The target was an FHA domain-containing protein from a Chloroflexota bacterium. Its site combined β-strand side chains, several of them hydrophobic or aromatic, with neighboring loops and short helices. The binder was an 86-residue, three-helix miniprotein.

Target sequence: MDTFSTRHMDIQDSGSAMPDHLPPLESDQHILLVFTEQNQHIQFSLDHQMVLGRRCPDNSQPPDVDLATFGAYPAGVSRRHCVLRREAGKLIVMDLGSSNGTKVNDYRLTPHSPFQIVNGDALWLGRLQAWIYFKA

Starting binder sequence: QPNRLSERTRELIERLHRVLRFWRRELARGGDREIIAEFAAEFERLFAELKEAAAEDQKNGNPSSSIYVALYPLYYQFQELREESQ

Predicted complex (target, then binder):
Amino acid sequence: MDTFSTRHMDIQDSGSAMPDHLPPLESDQHILLVFTEQNQHIQFSLDHQMVLGRRCPDNSQPPDVDLATFGAYPAGVSRRHCVLRREAGKLIVMDLGSSNGTKVNDYRLTPHSPFQIVNGDALWLGRLQAWIYFKA
Amino acid sequence: QPNRLSERTRELIERLHRVLRFWRRELARGGDREIIAEFAAEFERLFAELKEAAAEDQKNGNPSSSIYVALYPLYYQFQELREESQ
């Protein structure tokens, strides 16, 4: 246990190791998406389900979570791309027949089939990638 | 216009997620103490490198807020896994 425990404590002591301006999840209902290539993030409350996608000016059925500002259009994100849903303490994603598909890590989803997301998974909407975080 | 993270910073973030994923898999298999200690040490080494890469990105004109986007979720998962691994 030479320096490893000390280095862990030193992360806490090195000042800005854990910045205060990116807050933790606000509640058990919140989902955090981190778009590392875009250097952005979004946090939203998820009670039952929310459609993720790209809002367009003439979209009569917009998504619940609009990803347009994260470069969703050039990444091939559909207007209503996938849905996130809570089921019995689990987080489920389902592709809604998107043009460019949805992946979780390396697994491409079958459209309209539910798939369980694990905390910290990579979620791909077309070529747009986010790391997804939540409380179980 | 948000600035892009450097390739080095993005690579470190991906490697850290992979370490966390393999750590979770080891816990599901019974949690060998020496293997878990190796994952924890690797996480700490890579996280220190990430902080340095992020600081260099900031010096090279990236906005300071962009550097912290990934640090918080990674550190929280590390703490969660450490507590679970006891």

All structures and effects described here were computed, and none was measured. Each candidate was made from, and compared with, the best design so far, called the template. Substitutions always refer to the binder.

## Candidate 1: positions 2, 5 and 51

Tyrosine in place of Pro2, methionine in place of Leu5 and leucine in place of Lys51 were together disfavored by the calculation. Pro2 had lacked a stable contact, while Leu5 had rested on target Thr36 and Lys51, in helix 2, on target Ala17. The candidate could not be placed reliably, and no single substitution could be blamed.

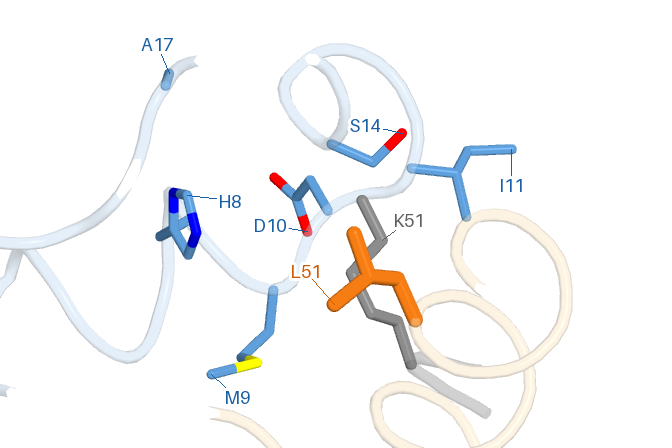
Leucine in place of Lys51 near target Met9, Ile11 and Ala17, with the old side chain gray, the new one orange and target residues blue. Only one of the repeated predictions is pictured each time, with dashes for its possible hydrogen bonds; the text goes by what most predictions agree on, which may be fewer bonds.

## Candidate 2: position 10

Glutamate in place of Arg10 came out behind in the prediction. The arginine, in helix 1, had grazed target Glu37. The new binding mode was uncertain, but setting one negative charge beside another probably caused repulsion.

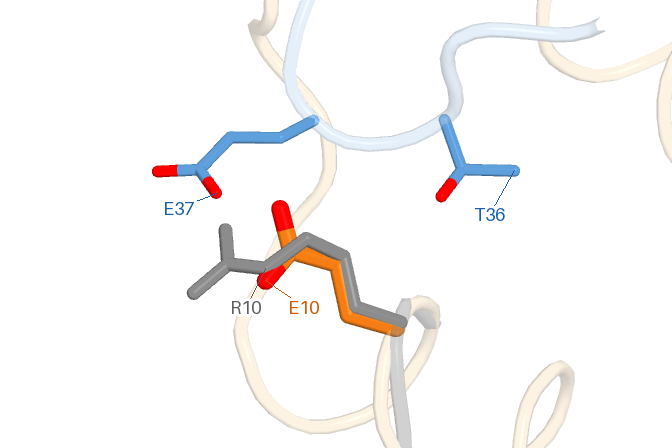
Glutamate in place of Arg10, overlaid on the template's pose, near target Thr36 and Glu37.

## Candidate 3: position 5

Tyrosine in place of Leu5 was predicted to diminish binding. This loop leucine had lain against target Thr36, and without it no dependable arrangement emerged. A large ring may have fitted there less easily than an aliphatic side chain.

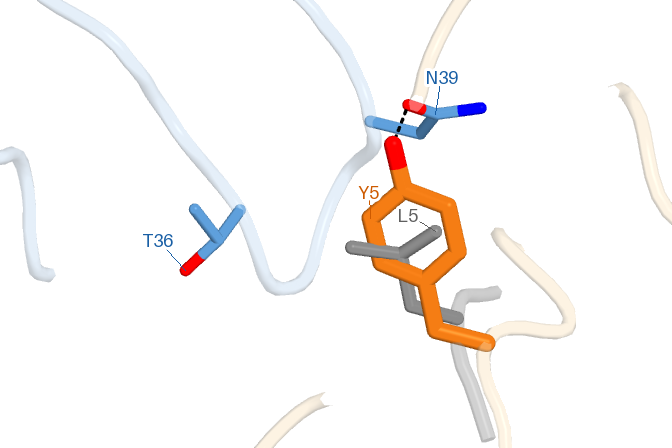
Tyrosine in place of Leu5, with target Thr36 and Asn39.

## Candidate 4: position 17

Phenylalanine in place of His17 was strongly disfavored by the calculation. From helix 1, the histidine had leaned on target Trp131 and hydrogen-bonded to target Tyr133. Phenylalanine kept a ring but lacked the nitrogens for that bond, which may explain why the complex became uncertain.

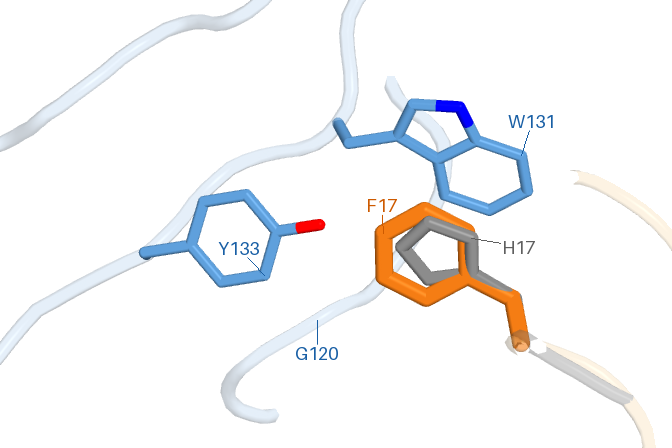
Phenylalanine in place of His17, overlaid on the template's pose, with target Gly120, Trp131 and Tyr133.

## Candidate 5: position 17

Tryptophan in place of His17 came out far behind in the prediction. Again the binder's placement was unresolved. Tryptophan can donate a hydrogen bond, but its larger ring probably could not reproduce histidine's fit against target Trp131 and Tyr133.

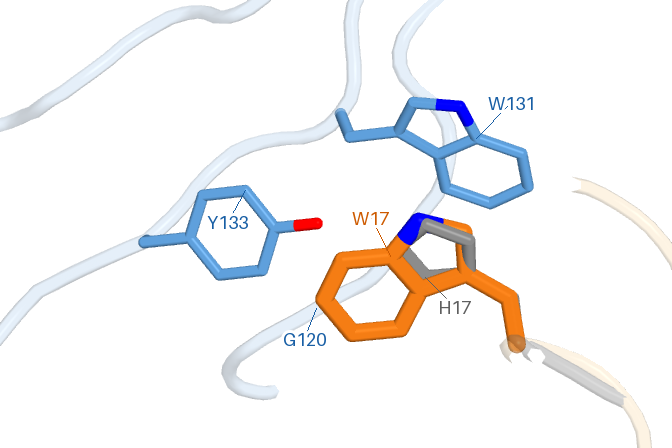
Tryptophan in place of His17, superimposed on the template's pose, beside target Gly120, Trp131 and Tyr133.

## Candidate 6: positions 10, 64 and 73

Lysine in place of Arg10, threonine in place of Ser64 and methionine in place of Pro73 were predicted to boost binding greatly. The binder shifted, and Lys10 formed a salt bridge with target Glu37, which arginine had only brushed. Thr64, in a loop, lightly touched target Asn39, where serine had made no lasting contact. In helix 3, Met73 kept proline's contact with target Tyr133 and also reached target Leu32.

Methionine's long, nonpolar side chain plausibly suited these strand residues, and removing a proline may have steadied the helix. The individual contributions were not separated, however. All three substitutions entered the template.

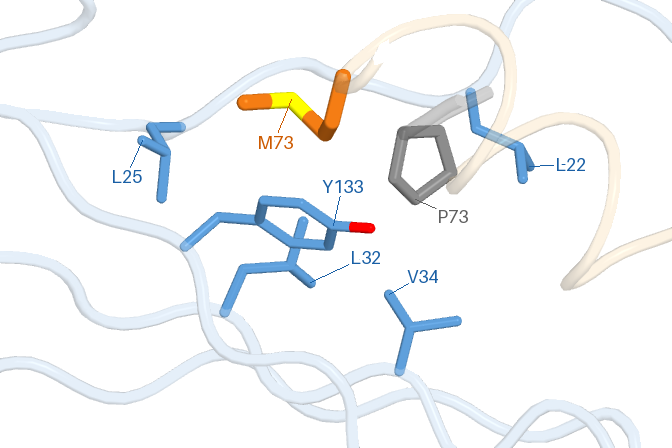
Methionine in place of Pro73 among target Leu25, Leu32, Val34 and Tyr133.

## Candidate 7: position 70

The calculation favored leucine in place of Ala70. The alanine, in helix 3, had scarcely reached target Val34 and Tyr133, whereas leucine packed against Val34 and Trp131, probably filling spare hydrophobic space. As the binder moved, its Tyr72 gained contact with target Met18 and its Met73 with target Leu25, although its Arg4 lost a salt bridge to target Glu37. Leu70 was carried forward.

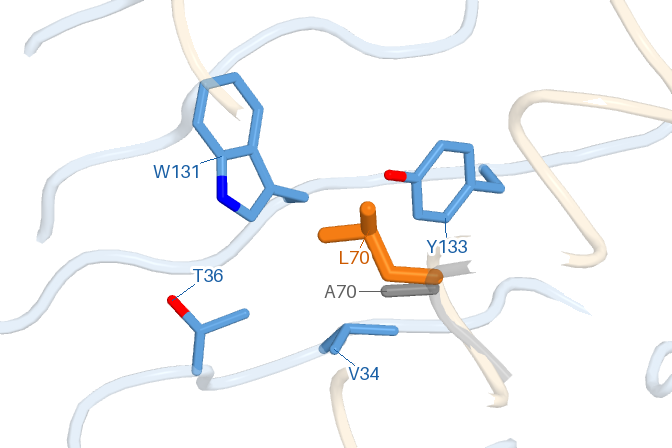
Leucine in place of Ala70, with target Val34, Trp131 and Tyr133.

## Candidate 8: position 71

Methionine in place of Leu71 left predicted binding about the same. The leucine, in helix 3, had only skimmed target Ile11, and methionine found no steady partner, suggesting a peripheral position. Binder Tyr72 also lost contact with target Met9. The template was kept.

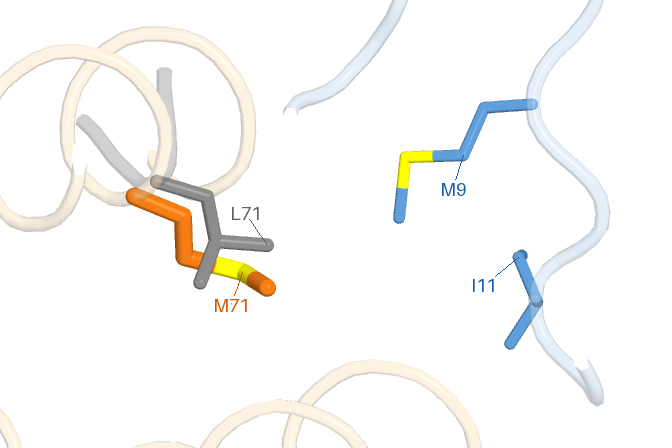
Methionine in place of Leu71 near target Met9 and Ile11.

## Candidate 9: position 3

Proline in place of Asn3 came out level in the prediction and was not adopted. Neither residue engaged the target from this loop. The binder shifted and its Tyr72 left target Met9, at no evident cost.

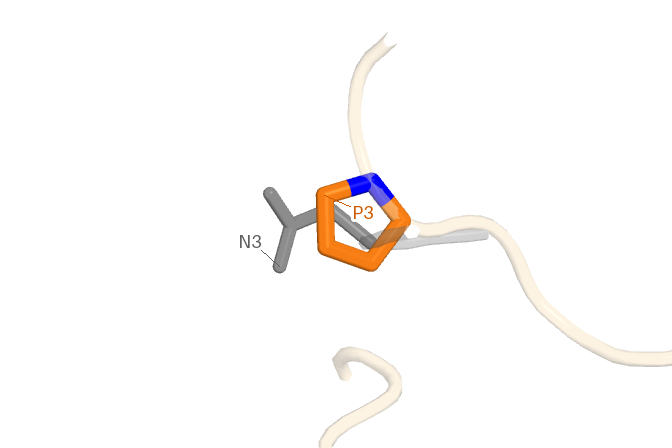
Proline in place of Asn3, with the old binder laid onto the new pose and no target residue close enough to draw.

## Candidate 10: positions 5, 47 and 72

Proline in place of Leu5, tryptophan in place of Phe47 and serine in place of Tyr72 were together neither favored nor disfavored. Pro5 retained the contact with target Thr36 and added Glu37, while position 47, in helix 2, stayed off the interface. Tyr72 had spread across target Thr6, Met9, Met18, Leu22, Pro23 and Pro24, but serine merely grazed Leu22. Binder Ser66 also lost target Gln40.

Either the tyrosine mattered less than its broad footprint suggested, or the other substitutions compensated. The template remained unchanged.

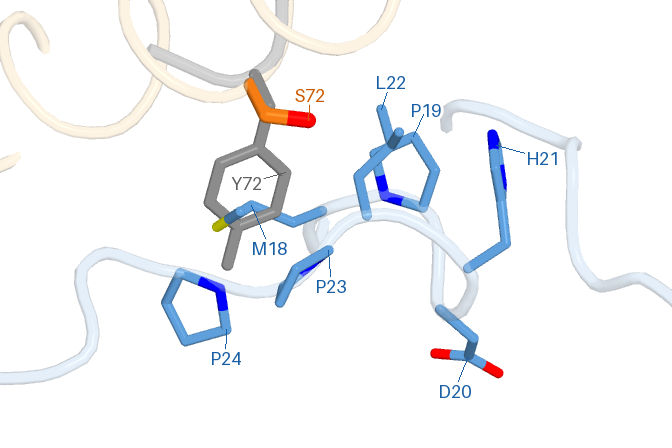
Serine in place of Tyr72 beside the target loop from Met18 to Pro24.

## Candidate 11: positions 44, 79 and 82

Lysine in place of Glu44, aspartate in place of Gln79 and methionine in place of Arg82 made little difference to the prediction. These positions in helices 2 and 3 had no persistent target contact before or after, which probably explains why their charges could change. With a shift in pose, binder Tyr75 gained target Met18 and binder Tyr72 lost target Met9. None of the substitutions was retained.

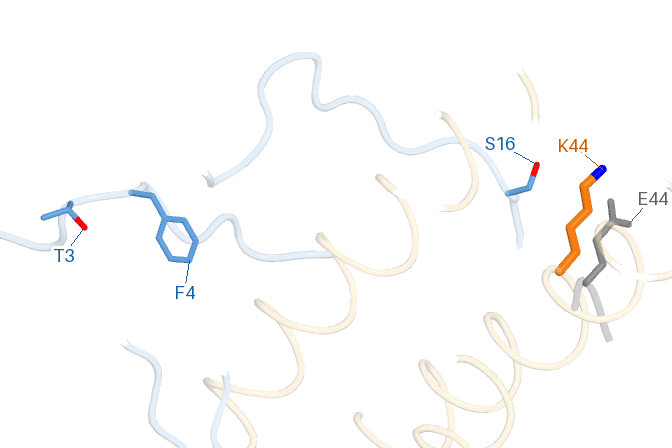
Lysine in place of Glu44, with target Thr3, Phe4 and Ser16.

## Candidate 12: position 13

Phenylalanine in place of Ile13 was predicted to diminish binding sharply. Isoleucine had packed from helix 1 against target Trp131, but the ring met target Thr36 instead, and the binder moved. Target Asn39 lost its contact with binder Pro63 and hydrogen bonds with binder Ser65 and Ser66.

A new hydrogen bond from Ser66 to the backbone of target Gln40, and contact between binder Leu70 and target Tyr133, did not make up the difference. The extra bulk appeared to have disturbed interactions well beyond its own position.

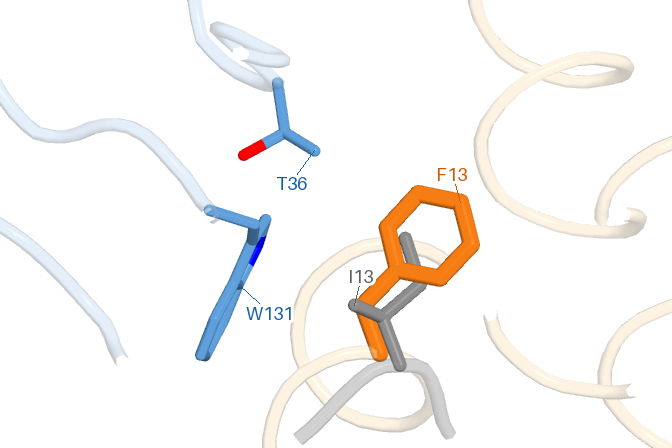
Phenylalanine in place of Ile13, with target Thr36 and Trp131.

## Candidate 13: positions 66, 69 and 72

Isoleucine in place of Ser66, leucine in place of Val69 and methionine in place of Tyr72 came out even with the template, which was kept. In the shifted helix 3, Ile66 gave up serine's hydrogen bonds to target Asn39 but packed against Val34, Asn39, Gln40 and His41. Leu69 kept target His41 and exchanged Pro24 for Leu32 and Val34. Met72 traded tyrosine's broad contacts for target Pro19.

Binder Ser65 also lost its hydrogen bonds to target Asn39, and binder Ile67 left target Thr36. Added nonpolar packing may have offset these losses.

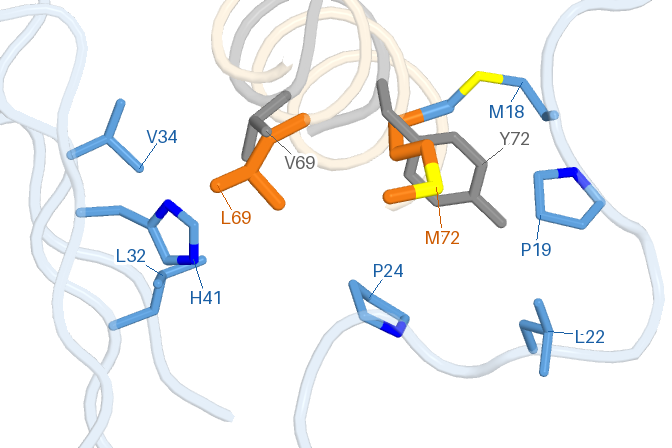
Methionine in place of Tyr72 and leucine in place of Val69, with target Pro19, Pro24, Leu32, Val34 and His41.

## Candidate 14: position 69

The calculation was indifferent to isoleucine in place of Val69. Valine had touched target Pro24 and His41, whereas isoleucine held only His41, and binder Ser66 lost target Gln40. The extra carbon brought no apparent advantage, so valine stayed.

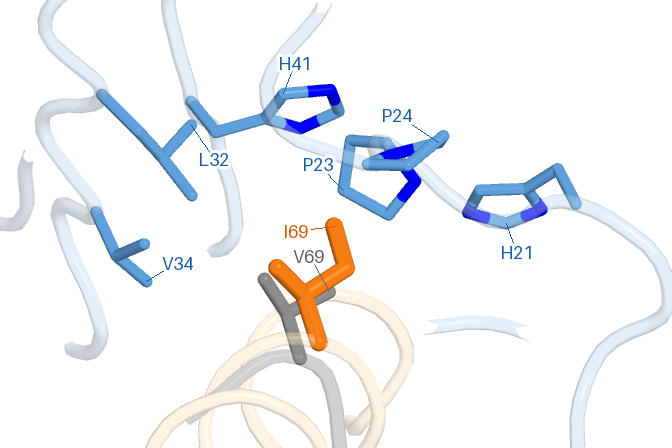
Isoleucine in place of Val69 near target Pro24, Val34 and His41.

## Candidate 15: position 39

Leucine in place of Phe39 had no appreciable predicted effect and was set aside. Neither side chain made steady contact with the target from helix 2. Binder Tyr72 lost target Met18, again suggesting that its individual contacts were dispensable.

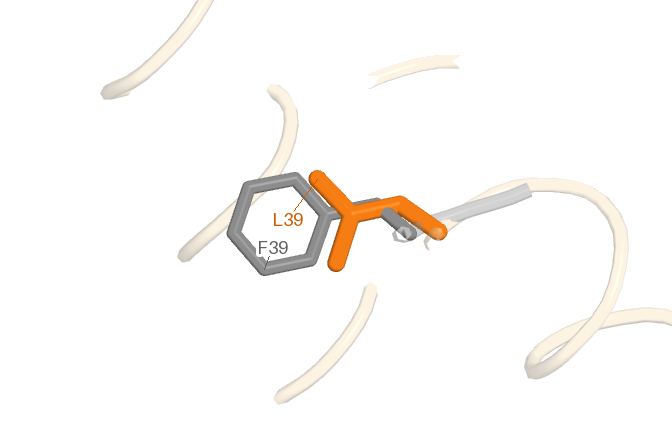
Leucine in place of Phe39, with no target residue near enough to show.

## Candidate 16: positions 17, 21 and 79

Tyrosine in place of both His17 and Arg21, with phenylalanine in place of Gln79, was heavily disfavored by the calculation. His17 had packed against target Gly120 and Trp131 while hydrogen-bonding to Tyr133. Arg21, also in helix 1, had hydrogen-bonded to target Asn105, and Gln79 had no regular partner. No trustworthy complex emerged. Losing His17 was a likely cause, given the earlier substitutions there, but the other changes could have contributed.

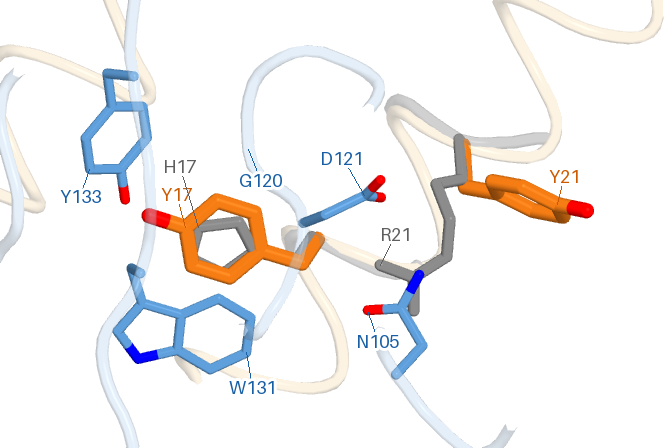
Tyrosines in place of His17 and Arg21, overlaid on the template's pose, with target Asn105, Gly120, Trp131 and Tyr133.

## Candidate 17: position 68

Phenylalanine in place of Tyr68 left the prediction essentially unchanged. In the template, this helix 3 tyrosine had no stable contact. Phenylalanine, lacking the hydroxyl, settled against target Met9 and Ile11, while the binder shifted and its Tyr72 lost Met9. One contact may simply have replaced another, and the substitution was not kept.

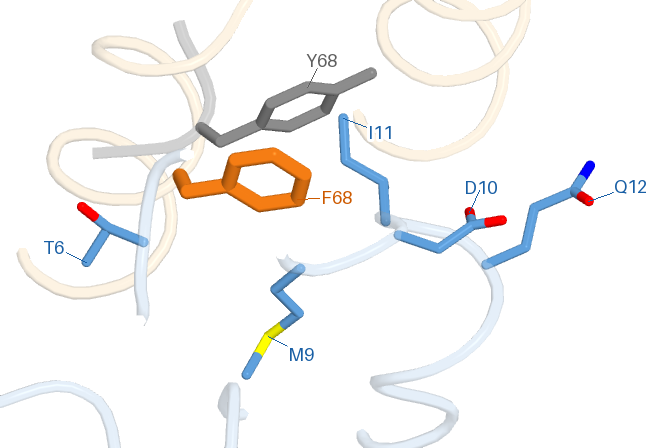
Phenylalanine in place of Tyr68, with target Thr6, Met9 and Ile11.

## The resulting design

Candidate 7 was the best overall, carrying Lys10, Thr64, Leu70 and Met73. It came out far ahead of the starting binder in the prediction, with a confidently modelled interface.

Final binder sequence: QPNRLSERTKELIERLHRVLRFWRRELARGGDREIIAEFAAEFERLFAELKEAAAEDQKNGNPTSSIYVLLYMLYYQFQELREESQ

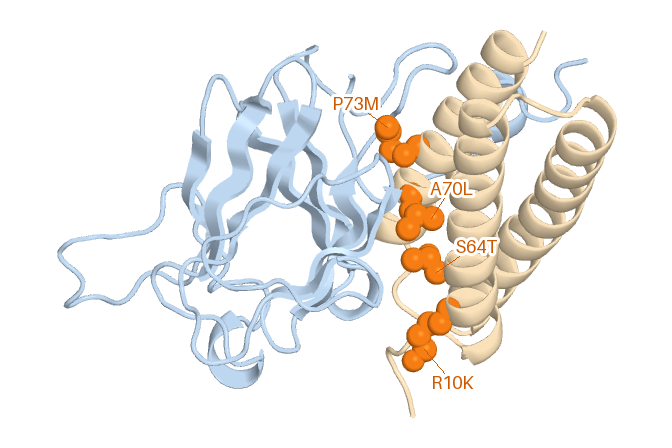
The whole final complex, with the target pale blue, the binder pale orange and side chains that differ from the start as orange spheres.

## What the predictions favor

The predictions favored nonpolar coverage of target Leu32, Val34, Trp131 and Tyr133, supplied by binder Ile13, Leu70 and Met73, together with His17 hydrogen-bonded to target Tyr133. A positive charge at binder position 10 suited target Glu37. Of the favored substitutions, only Leu70 was tested alone.

Around this center, binder Ser65 and Ser66 hydrogen-bonded to target Asn39, although a more hydrophobic arrangement fared similarly. Binder Arg21 bonded to target Asn105, but its contribution was not isolated. Binder positions 68, 69, 71 and 72 accepted alternatives without gain, the last only alongside other substitutions.

The calculations argued against glutamate at binder position 10 and against larger aromatic side chains in place of Leu5, Ile13 or His17. Added bulk was favored where a small residue fell short of a hydrophobic surface, as Ala70 did, and brought no predicted gain where Val69 or Ile13 already made contact.